# Fitting an antibody Fv to the helices and loops of a Tail Collar domain protein

This site on a bacterial Tail Collar domain protein poses a mixed chemical problem. Its helices and loops present hydrophobic side chains alongside polar backbone groups and an arginine, so a binder has to cover greasy surface without leaving buried polar atoms unpaired.

Target sequence: MSSDPYIGEIQLFAFDYPPKGWKQCRGQLISIIDNQALYALLGNRYGGNGNTNFALPNLEGAEPLPQMKYYIAVTGIFPPTN

Starting Fv: VH: QVQLQESGPGLVKPSETLSLTCTVSGGSIIGPNYLLGWIRQPPGKGLEWIGSILRPTLFIYNPSLKSRVTISVDTSKNQFSLKMNSMTAADTAVYYCARQDDYDDELEYLRHLFSFEYWGQGTLVTVSS VL: QSALTQPPSVSGAPGQRVAISCTGSSANIRLGFIVHWYQQLPRTAPKLLIYGNSNRASGVPDRFSGSQSGTSASLVITGLQPEDEADYFCQSIQNENLVQVFGTGTKVTVL

Predicted structure:
């Protein structure tokens, strides 16, 4: 991918630190007010209280190798729908 | 068929608070996928977005108005409301409530994201000394 | 906040093609960004015309089309009809804060 990801894009990386603008897909709750664009796309699809937080997908254990991790872009551009 | 109707006073004195209510019929404002908004249009001018509710919990406001605007929802009455403090003559405008349709299909929801598909008729609010 | 800039007016004879541009900064309109278009007939509420850059709303004739490229979007009316005389507004959002922005508006005049 280029340096301009789509918000909500999921990538598999060979390392266990999140790149700038990405969060690991661990099913964790994150703040709605701090992640408004991602919330607009995901809502509470993966969980959360729907008031102050929402959940990211949980992809732990779905990686091809233990050293690899899935990450979701929390900043970027809105993906096209056409 | 979804319909929206604004209600509230047509005349507001300077420095007072405007309070408008939008009643939604033919559609619910309860659910995970909706956008509700308030937009105004000064006579002879363009559209100015005031604020929106995206999904049940995210309230977003025009930064130039944010300090004096509150939007709220009363799900039991299928209504949402606008309060705007410290009104001045510059706030004289037609005020519209509007909403996105409630889509079950995630792709259709995303295609319409932030669109205002249904509009009320609008209500003129005059701020007069 | 950056405005979405539209020409104040465009005109055409019946049957002709007119195009309305909607231009913003790179933060407002970019490749893959969402743009909606509204038609406002005199003394009426706006009506959604095009959503998600290029999809026609229900009941909108196929002579209306929308497109988006870079920081610009375009609404095209082919086969211009007298009833198309109205004001047209684009709408988009700012990515970082979801602030919704309407364009400055374009009056279409049918000659």
């Amino acid at each position: 991918m280029s340096s301009d990801p789509y918000i909500g894009e999921i990538q598999l990386f060979a390392f266990d630190y999140p790149p700038k603008g990405w969060k690991q897909c661990r099913g964790q709750l994150i703040s709605i007010i701090d992640n408004q664009a991602l919330y607009a796309l995901l809502g509470n699809r993966y969980g959360g209280n729907g008031n102050t937080n929402f959940a990211l997908p949980n992809l732990e254990g779905a990686e091809p190798l233990p050293q690899m991790k899935y990450y979701i872009a929390v900043t970027g551009i809105f993906p096209p729908t056409n | 068929q979804v319909q929206l109707q604004e209600s509230g006073p047509g005349l507001v004195k300077p420095s007072e608070t405007l309070s408008l209510t939008c009643t939604v019929s033919g559609g619910s404002i309860i659910g995970p996928n909706y956008l509700l908004g308030w937009i105004r249009q000064p006579p002879g001018k363009g559209l100015e977005w005031i604020g929106s509710i995206l999904r049940p919990t995210l309230f977003i406001y025009n930064p130039s108005l944010k300090s004096r605007v509150t939007i709220s929802v009363d799900t039991s009455k299928n209504q949402f409301s606008l309060k705007m403090n410290s009104m001045t003559a510059a706030d004289t405008a037609v005020y519209y409530c509007a909403r996105q349709d409630d889509y079950d299909d995630e792709l259709e929801y995303l295609r319409h994201l932030f669109s205002f598909e249904y509009w009320g008729q609008g209500t003129l609010v005059t701020v007069s000394s | 906040q950056s405005a979405l800039t539209q020409p104040p007016s465009v005109s055409g004879a019946p049957g002709q093609r007119v195009a309305i541009s909607c231009t913003g900064s790179s933060a407002n309109i970019r490749l893959g960004f969402i743009v909606h278009w509204y038609q406002q007939l005199p003394r009426t509420a706006p009506k959604l015309l095009i959503y998600g850059n290029s999809n026609r709303a229900s009941g909108v004739p196929d002579r209306f089309s929308g497109s988006q490229s870079g920081t610009s979007a375009s609404l095209v009316i082919t086969g211009l009809q007298p009833e198309d005389e109205a004001d047209y507004f684009c709408q988009s959002i700012q990515n970082e804060n979801l602030v919704q922005v309407f364009g400055t508006g374009t009056k279409v005049t049918v000659l």

Every structure and every effect on binding described here was computed by a predictive model, not measured. Numbering runs sequentially along each chain and follows no antibody scheme. Each mutant was made from, and compared with, the best design so far.

## The heavy-chain salt bridge

Heavy-chain Glu106Asp shortened a CDR-H3 residue that formed a salt bridge with target Arg45. The substitution was expected to help and was carried forward. Aspartate kept the bridge, heavy-chain Arg55 gained a hydrogen bond to the target Tyr39 backbone, and heavy-chain Leu110 reached target Thr81. Meanwhile, heavy-chain Phe114 left target Phe78 and light-chain Ser54 lost its bond to target Asn82. The shorter acid may have let neighbouring residues settle more favourably.

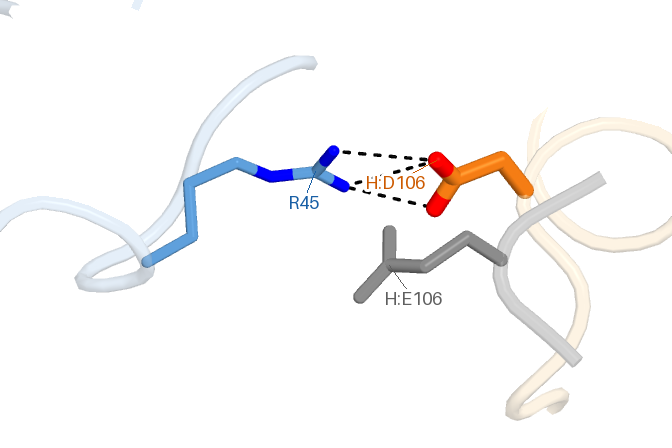
Heavy-chain Glu106Asp beside target Arg45, with the old side chain gray, the new one orange and target residues blue. Throughout, dashed lines are the polar contacts of just the one model drawn; only those that persist from model to model count as bonds in the text.

## The light chain around target Phe78

Light-chain Asn95Thr replaced a CDR-L3 residue that hydrogen-bonded to the backbone of target Gly76. Predicted binding was essentially unchanged, so asparagine stayed. Threonine lay against target Phe78 instead, and light-chain Arg30 met target Ile77, suggesting an even trade of a hydrogen bond for packing.

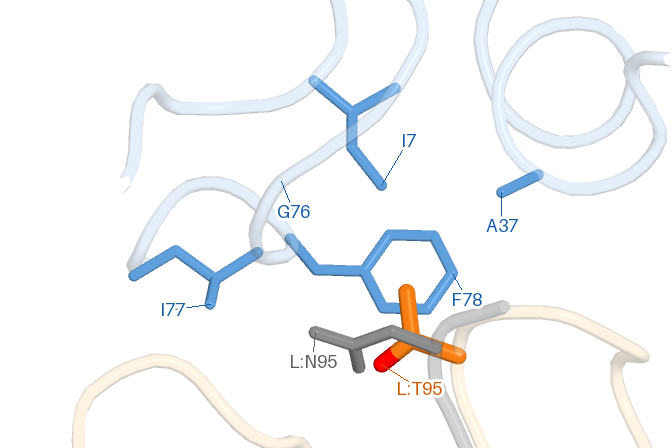
Light-chain Asn95Thr with target Gly76, Ile77 and Phe78.

Light-chain Leu98Lys put a charge where leucine nestled against target Gln36, Ala37 and Phe78. This mutant was predicted to bind far worse and was dropped. It could not be placed reliably on the target, but the cost of burying a charge in a largely nonpolar patch is a plausible cause.

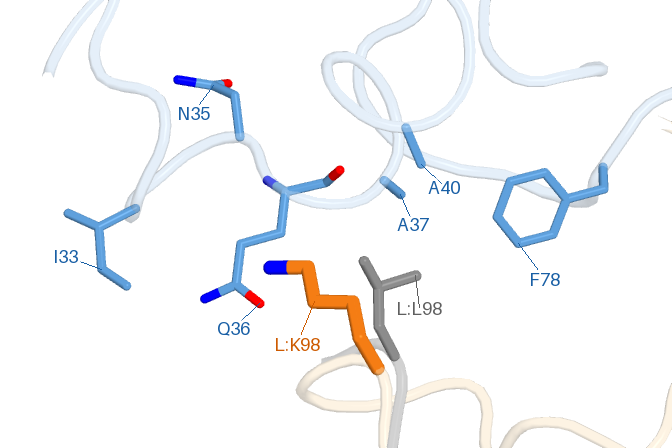
Light-chain Leu98Lys laid onto the earlier design's pose, near target Gln36, Ala37 and Phe78.

Light-chain Ile34Val trimmed one carbon from a CDR-L1 side chain touching target Phe78. The modelled interface deteriorated, and isoleucine was retained. Valine made no consistent contact, probably because it fell short of the ring.

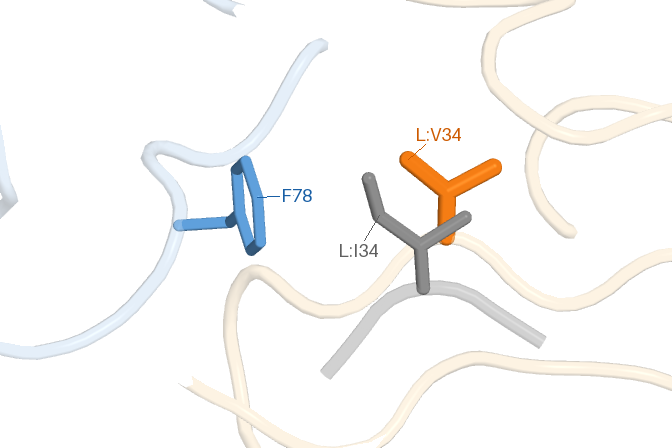
Light-chain Ile34Val with target Phe78.

Light-chain Ile93Thr made another neighbour of target Phe78, this one in CDR-L3, smaller and more polar. The modelled interface improved, making this the best design so far. Threonine had no persistent contact with the target, so the contacts do not explain the gain.

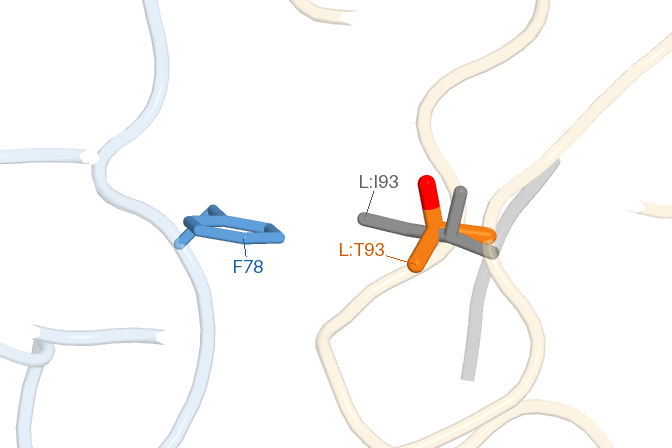
Light-chain Ile93Thr with target Phe78.

Heavy-chain Phe114Ile was paired with light-chain Gly32Met. In the best design so far, the phenylalanine again rested on target Phe78, while the glycine grazed target Ile77. The pair was expected to hurt badly and was rejected. No dependable pose emerged. Losing an aromatic ring or crowding the space around a glycine could each have been responsible, and neither was tested alone.

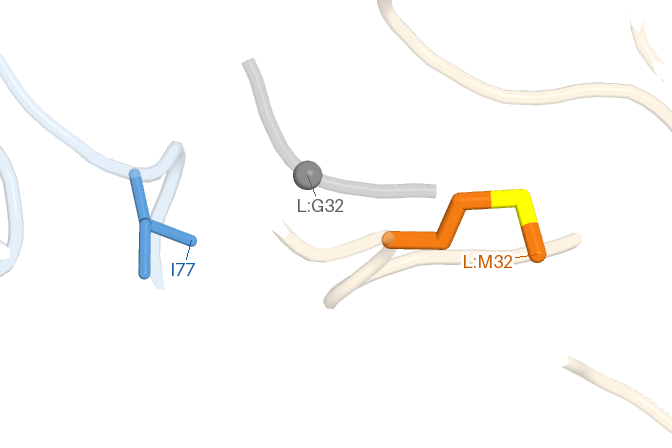
Light-chain Gly32Met with target Ile77.

Light-chain Glu96Asn removed a charge from a CDR-L3 residue that only brushed target Gln36 and Ala37. The mutant was predicted to bind much worse, so glutamate remained. Asparagine contacted target Thr75, and light-chain Leu98 picked up target Phe78, but light-chain Leu31 lost both its packing and its backbone-to-backbone hydrogen bond with that residue. The damage may therefore have been indirect, passed to the neighbouring loop.

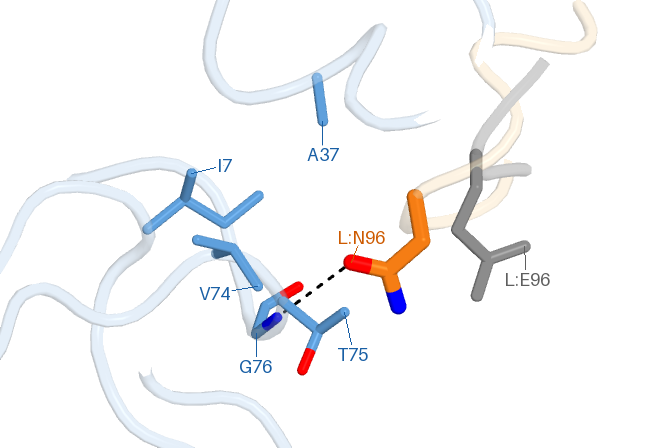
Light-chain Glu96Asn with target Ala37, Thr75 and Gly76.

## Hydrogen bonds to the target backbone

Heavy-chain Arg111Thr changed a CDR-H3 residue that lay along target Thr81 and hydrogen-bonded to its backbone. The substitution was expected to hurt and was not kept. Threonine still made a hydrogen bond to target Thr81, but the packing disappeared. Arginine's long, flexible side chain probably allowed it to do both jobs.

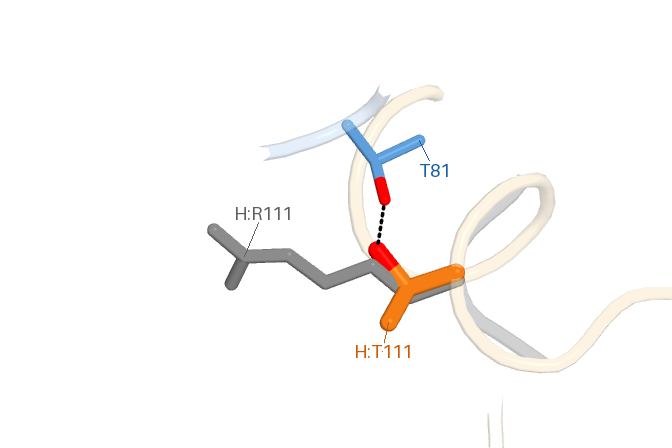
Heavy-chain Arg111Thr with target Thr81.

Light-chain Leu31Asp introduced an acid at the CDR-L1 position that held target Phe78 through packing and a backbone-to-backbone hydrogen bond. With the mutant predicted to bind worse, leucine stayed. Aspartate only skimmed target Ile77, although light-chain Asn95 gained contacts with target Gly76 and Phe78. Leucine's hydrophobic packing may have been what positioned the main chain for its bond.

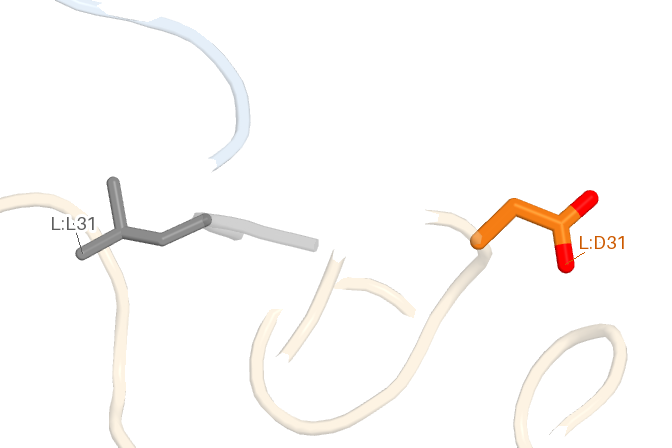
Light-chain Leu31Asp, with the old binder laid onto the new pose.

Heavy-chain Arg55Lys and Arg111Tyr came together. Arg55, in CDR-H2, bonded to the backbone of target Tyr39, Ala40 and Leu41 and lay against target Tyr39, Ala40 and Gly43, close to the like charge of target Arg45. Heavy-chain Arg111 held target Thr81. The modelled interface deteriorated sharply, and both arginines were retained. The mutant had no trustworthy pose. Lysine offers fewer hydrogen-bond donors than arginine, but this pair could not show whether that mattered.

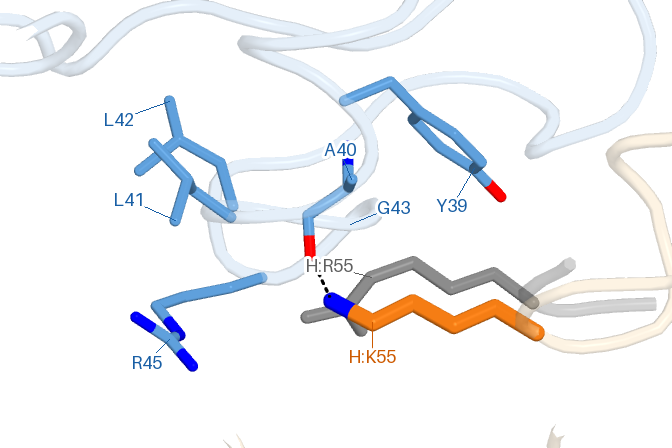
Heavy-chain Arg55Lys with target Tyr39, Ala40, Leu41, Gly43 and Arg45.

Heavy-chain Tyr109Gly was combined with light-chain Leu31Val. The tyrosine covered target Ala40 and bonded to its backbone, while the leucine engaged target Phe78. Predicted to bind far worse, this mutant was discarded. Its placement was too uncertain to read contacts from. Both substitutions removed packing surface, and glycine may also have loosened CDR-H3, but their effects could not be separated.

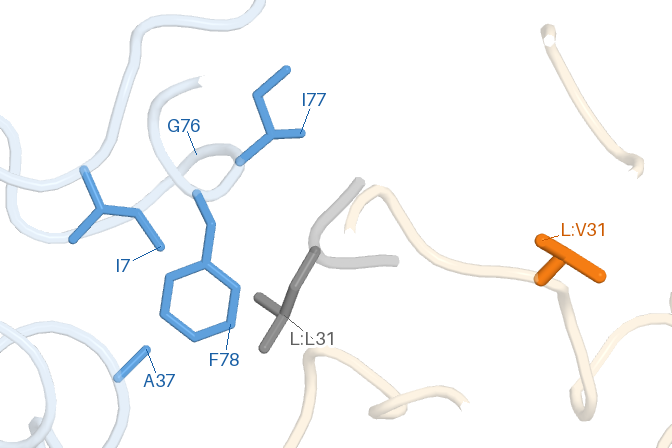
Light-chain Leu31Val laid onto the earlier design's pose, near target Gly76, Ile77 and Phe78.

Heavy-chain Tyr109Trp enlarged the ring over target Ala40 and removed its hydroxyl. This was expected to hurt, so tyrosine remained. Tryptophan lost the backbone bond and scarcely reached target Ala40. Heavy-chain Leu107 and Leu113 left target Thr81 and Phe78, respectively, while light-chain Thr93 and Leu98 gained contact with the latter. The position seemed to need tyrosine's particular shape and hydrogen bonding more than bulk.

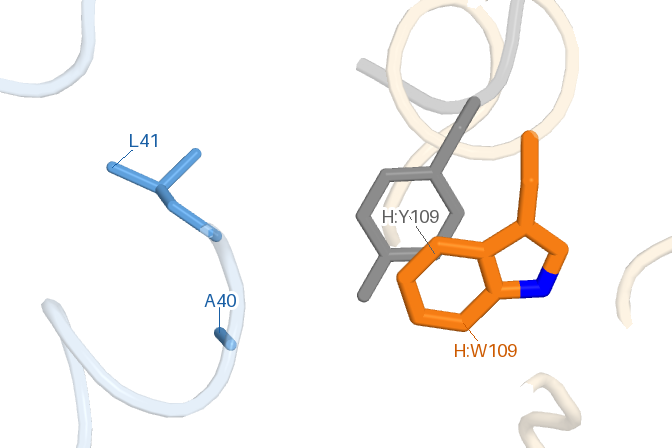
Heavy-chain Tyr109Trp with target Ala40 and Leu41.

Heavy-chain Arg111Tyr, now on its own, replaced the arginine that held target Thr81. The modelled interface deteriorated severely, and the mutant was set aside. No reliable pose was found. This substitution alone could account for the earlier result with heavy-chain Arg55Lys, leaving lysine's effect unknown. Presumably neither a rigid ring nor a short threonine could reproduce arginine's flexible reach.

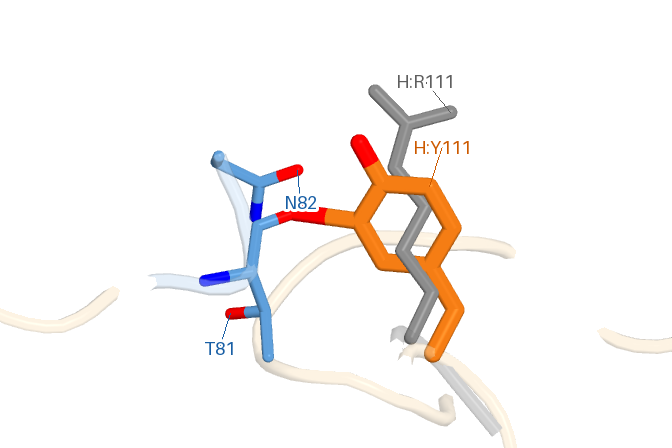
Heavy-chain Arg111Tyr with target Thr81 and Asn82.

## The CDR-H2 and CDR-L2 backbones

Heavy-chain Pro56Gly and light-chain Ala57Pro changed two residues with no lasting target contact. Together they were expected to help, and both were carried forward. Neither new residue engaged the target consistently, and heavy-chain Thr57 lost its packing against target Gly50 and Asn51. Altered loop flexibility is a possible cause, but the contacts do not explain the gain, and neither substitution can be credited alone.

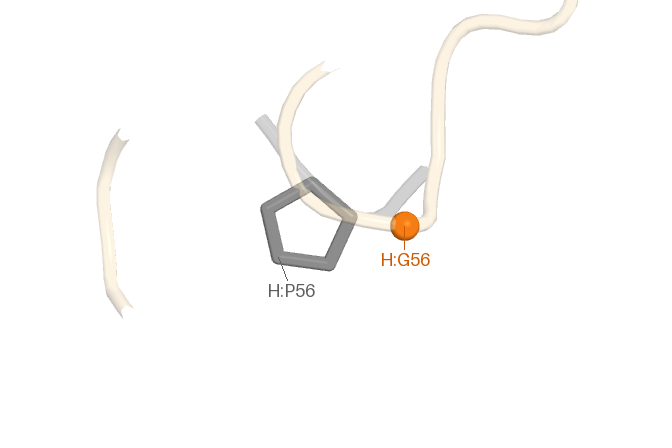
The site of heavy-chain Pro56Gly.

## The loops facing the target's C-terminal stretch

Light-chain Glu96Asn was tried in this new background, where glutamate still lightly touched target Gln36 and Ala37. The mutant was predicted to bind worse, by a smaller margin than before, and was dropped. Asparagine met target Thr75 and bonded to the target Gly76 backbone, and light-chain Leu98 reached target Phe78. However, heavy-chain Leu110 left target Leu41, and light-chain Leu31 again lost both interactions with target Phe78, supporting the idea of an indirect effect.

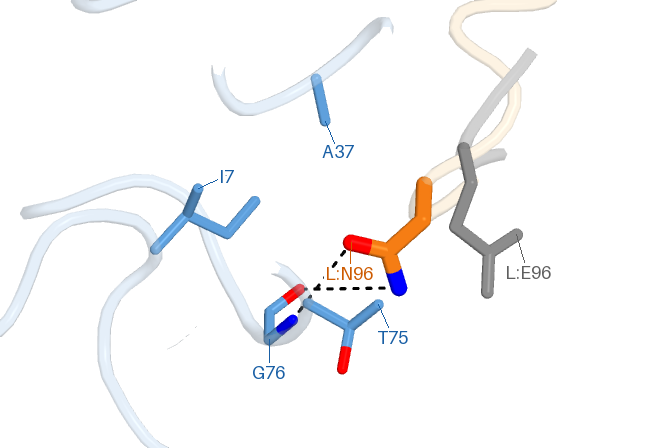
Light-chain Glu96Asn with target Ile7, Ala37, Thr75 and Gly76.

Heavy-chain Leu110Asp and Phe114Tyr made CDR-H3 more polar. The leucine sat among target Leu41, Pro79 and Thr81, while the phenylalanine just reached target Ala40. The pair was expected to hurt greatly and was not adopted. The complex could not be modelled with confidence. A carboxylate in a hydrophobic patch is the likelier cause, though the added hydroxyl cannot be excluded.

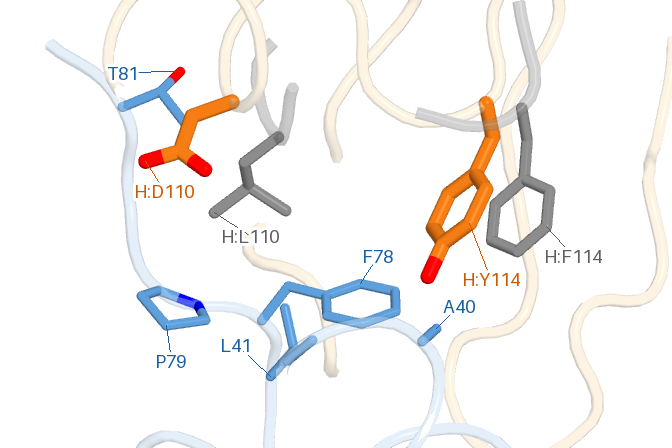
Heavy-chain Leu110Asp and Phe114Tyr laid onto the earlier design's pose, near target Ala40, Leu41, Phe78, Pro79 and Thr81.

Light-chain Phe33Glu replaced a CDR-L1 ring that had no regular contact with the target. Predicted binding stayed about level, so phenylalanine was kept. Glutamate lay against target Ile77 and bonded to the target Phe78 backbone, while light-chain Asn95 gained target Gly76 and Phe78. In exchange, light-chain Leu31 lost its hold on target Phe78 and heavy-chain Leu110 left target Leu41. The gains and losses apparently cancelled.

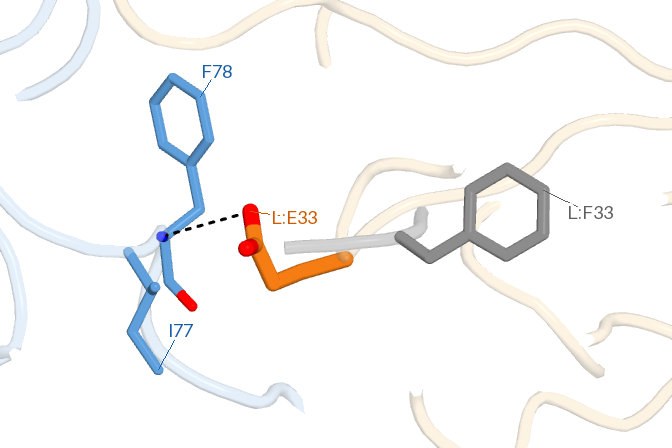
Light-chain Phe33Glu with target Ile77 and Phe78.

## The whole interface

The best design overall carried heavy-chain Glu106Asp and Pro56Gly with light-chain Ile93Thr and Ala57Pro. It was predicted to bind far better than the starting Fv, and its interface was modelled with confidence.

Final Fv: VH: QVQLQESGPGLVKPSETLSLTCTVSGGSIIGPNYLLGWIRQPPGKGLEWIGSILRGTLFIYNPSLKSRVTISVDTSKNQFSLKMNSMTAADTAVYYCARQDDYDDDLEYLRHLFSFEYWGQGTLVTVSS VL: QSALTQPPSVSGAPGQRVAISCTGSSANIRLGFIVHWYQQLPRTAPKLLIYGNSNRPSGVPDRFSGSQSGTSASLVITGLQPEDEADYFCQSTQNENLVQVFGTGTKVTVL

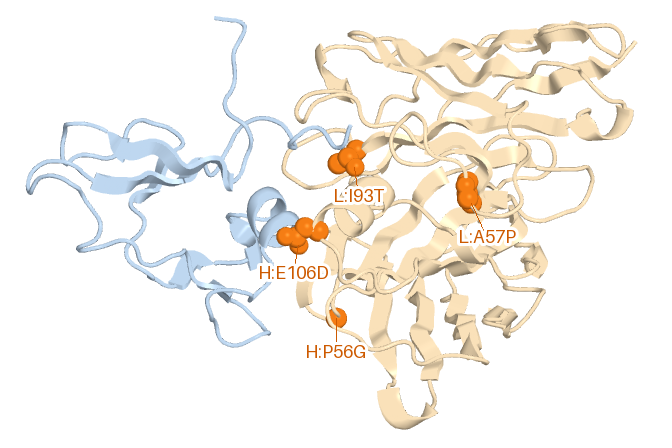
The final complex, with the target pale blue, the binder pale orange and side chains that differ from the start as orange spheres.

The predictions favoured hydrophobic cover over the target's nonpolar surface. Light-chain Leu31 and Ile34 and heavy-chain Leu113 surrounded target Phe78, light-chain Leu98 covered target Gln36 and Ala37, and heavy-chain Leu110 spanned target Leu41, Pro79 and Thr81.

Among the heavy-chain polar contacts, they favoured a short acid at position 106 for target Arg45, tyrosine at 109 for target Ala40, and arginine at 111 for target Thr81. Heavy-chain Leu54, Arg55, Thr57 and Leu58 held the region around target Tyr39, although none was varied alone.

The predictions argued against putting charges in place of the contacting leucines, shortening light-chain Ile34, or exchanging light-chain Glu96 for asparagine, slight as its contact looked. The modelled gains came from shortening an existing salt-bridge partner and from positions that ended up with no consistent target contact.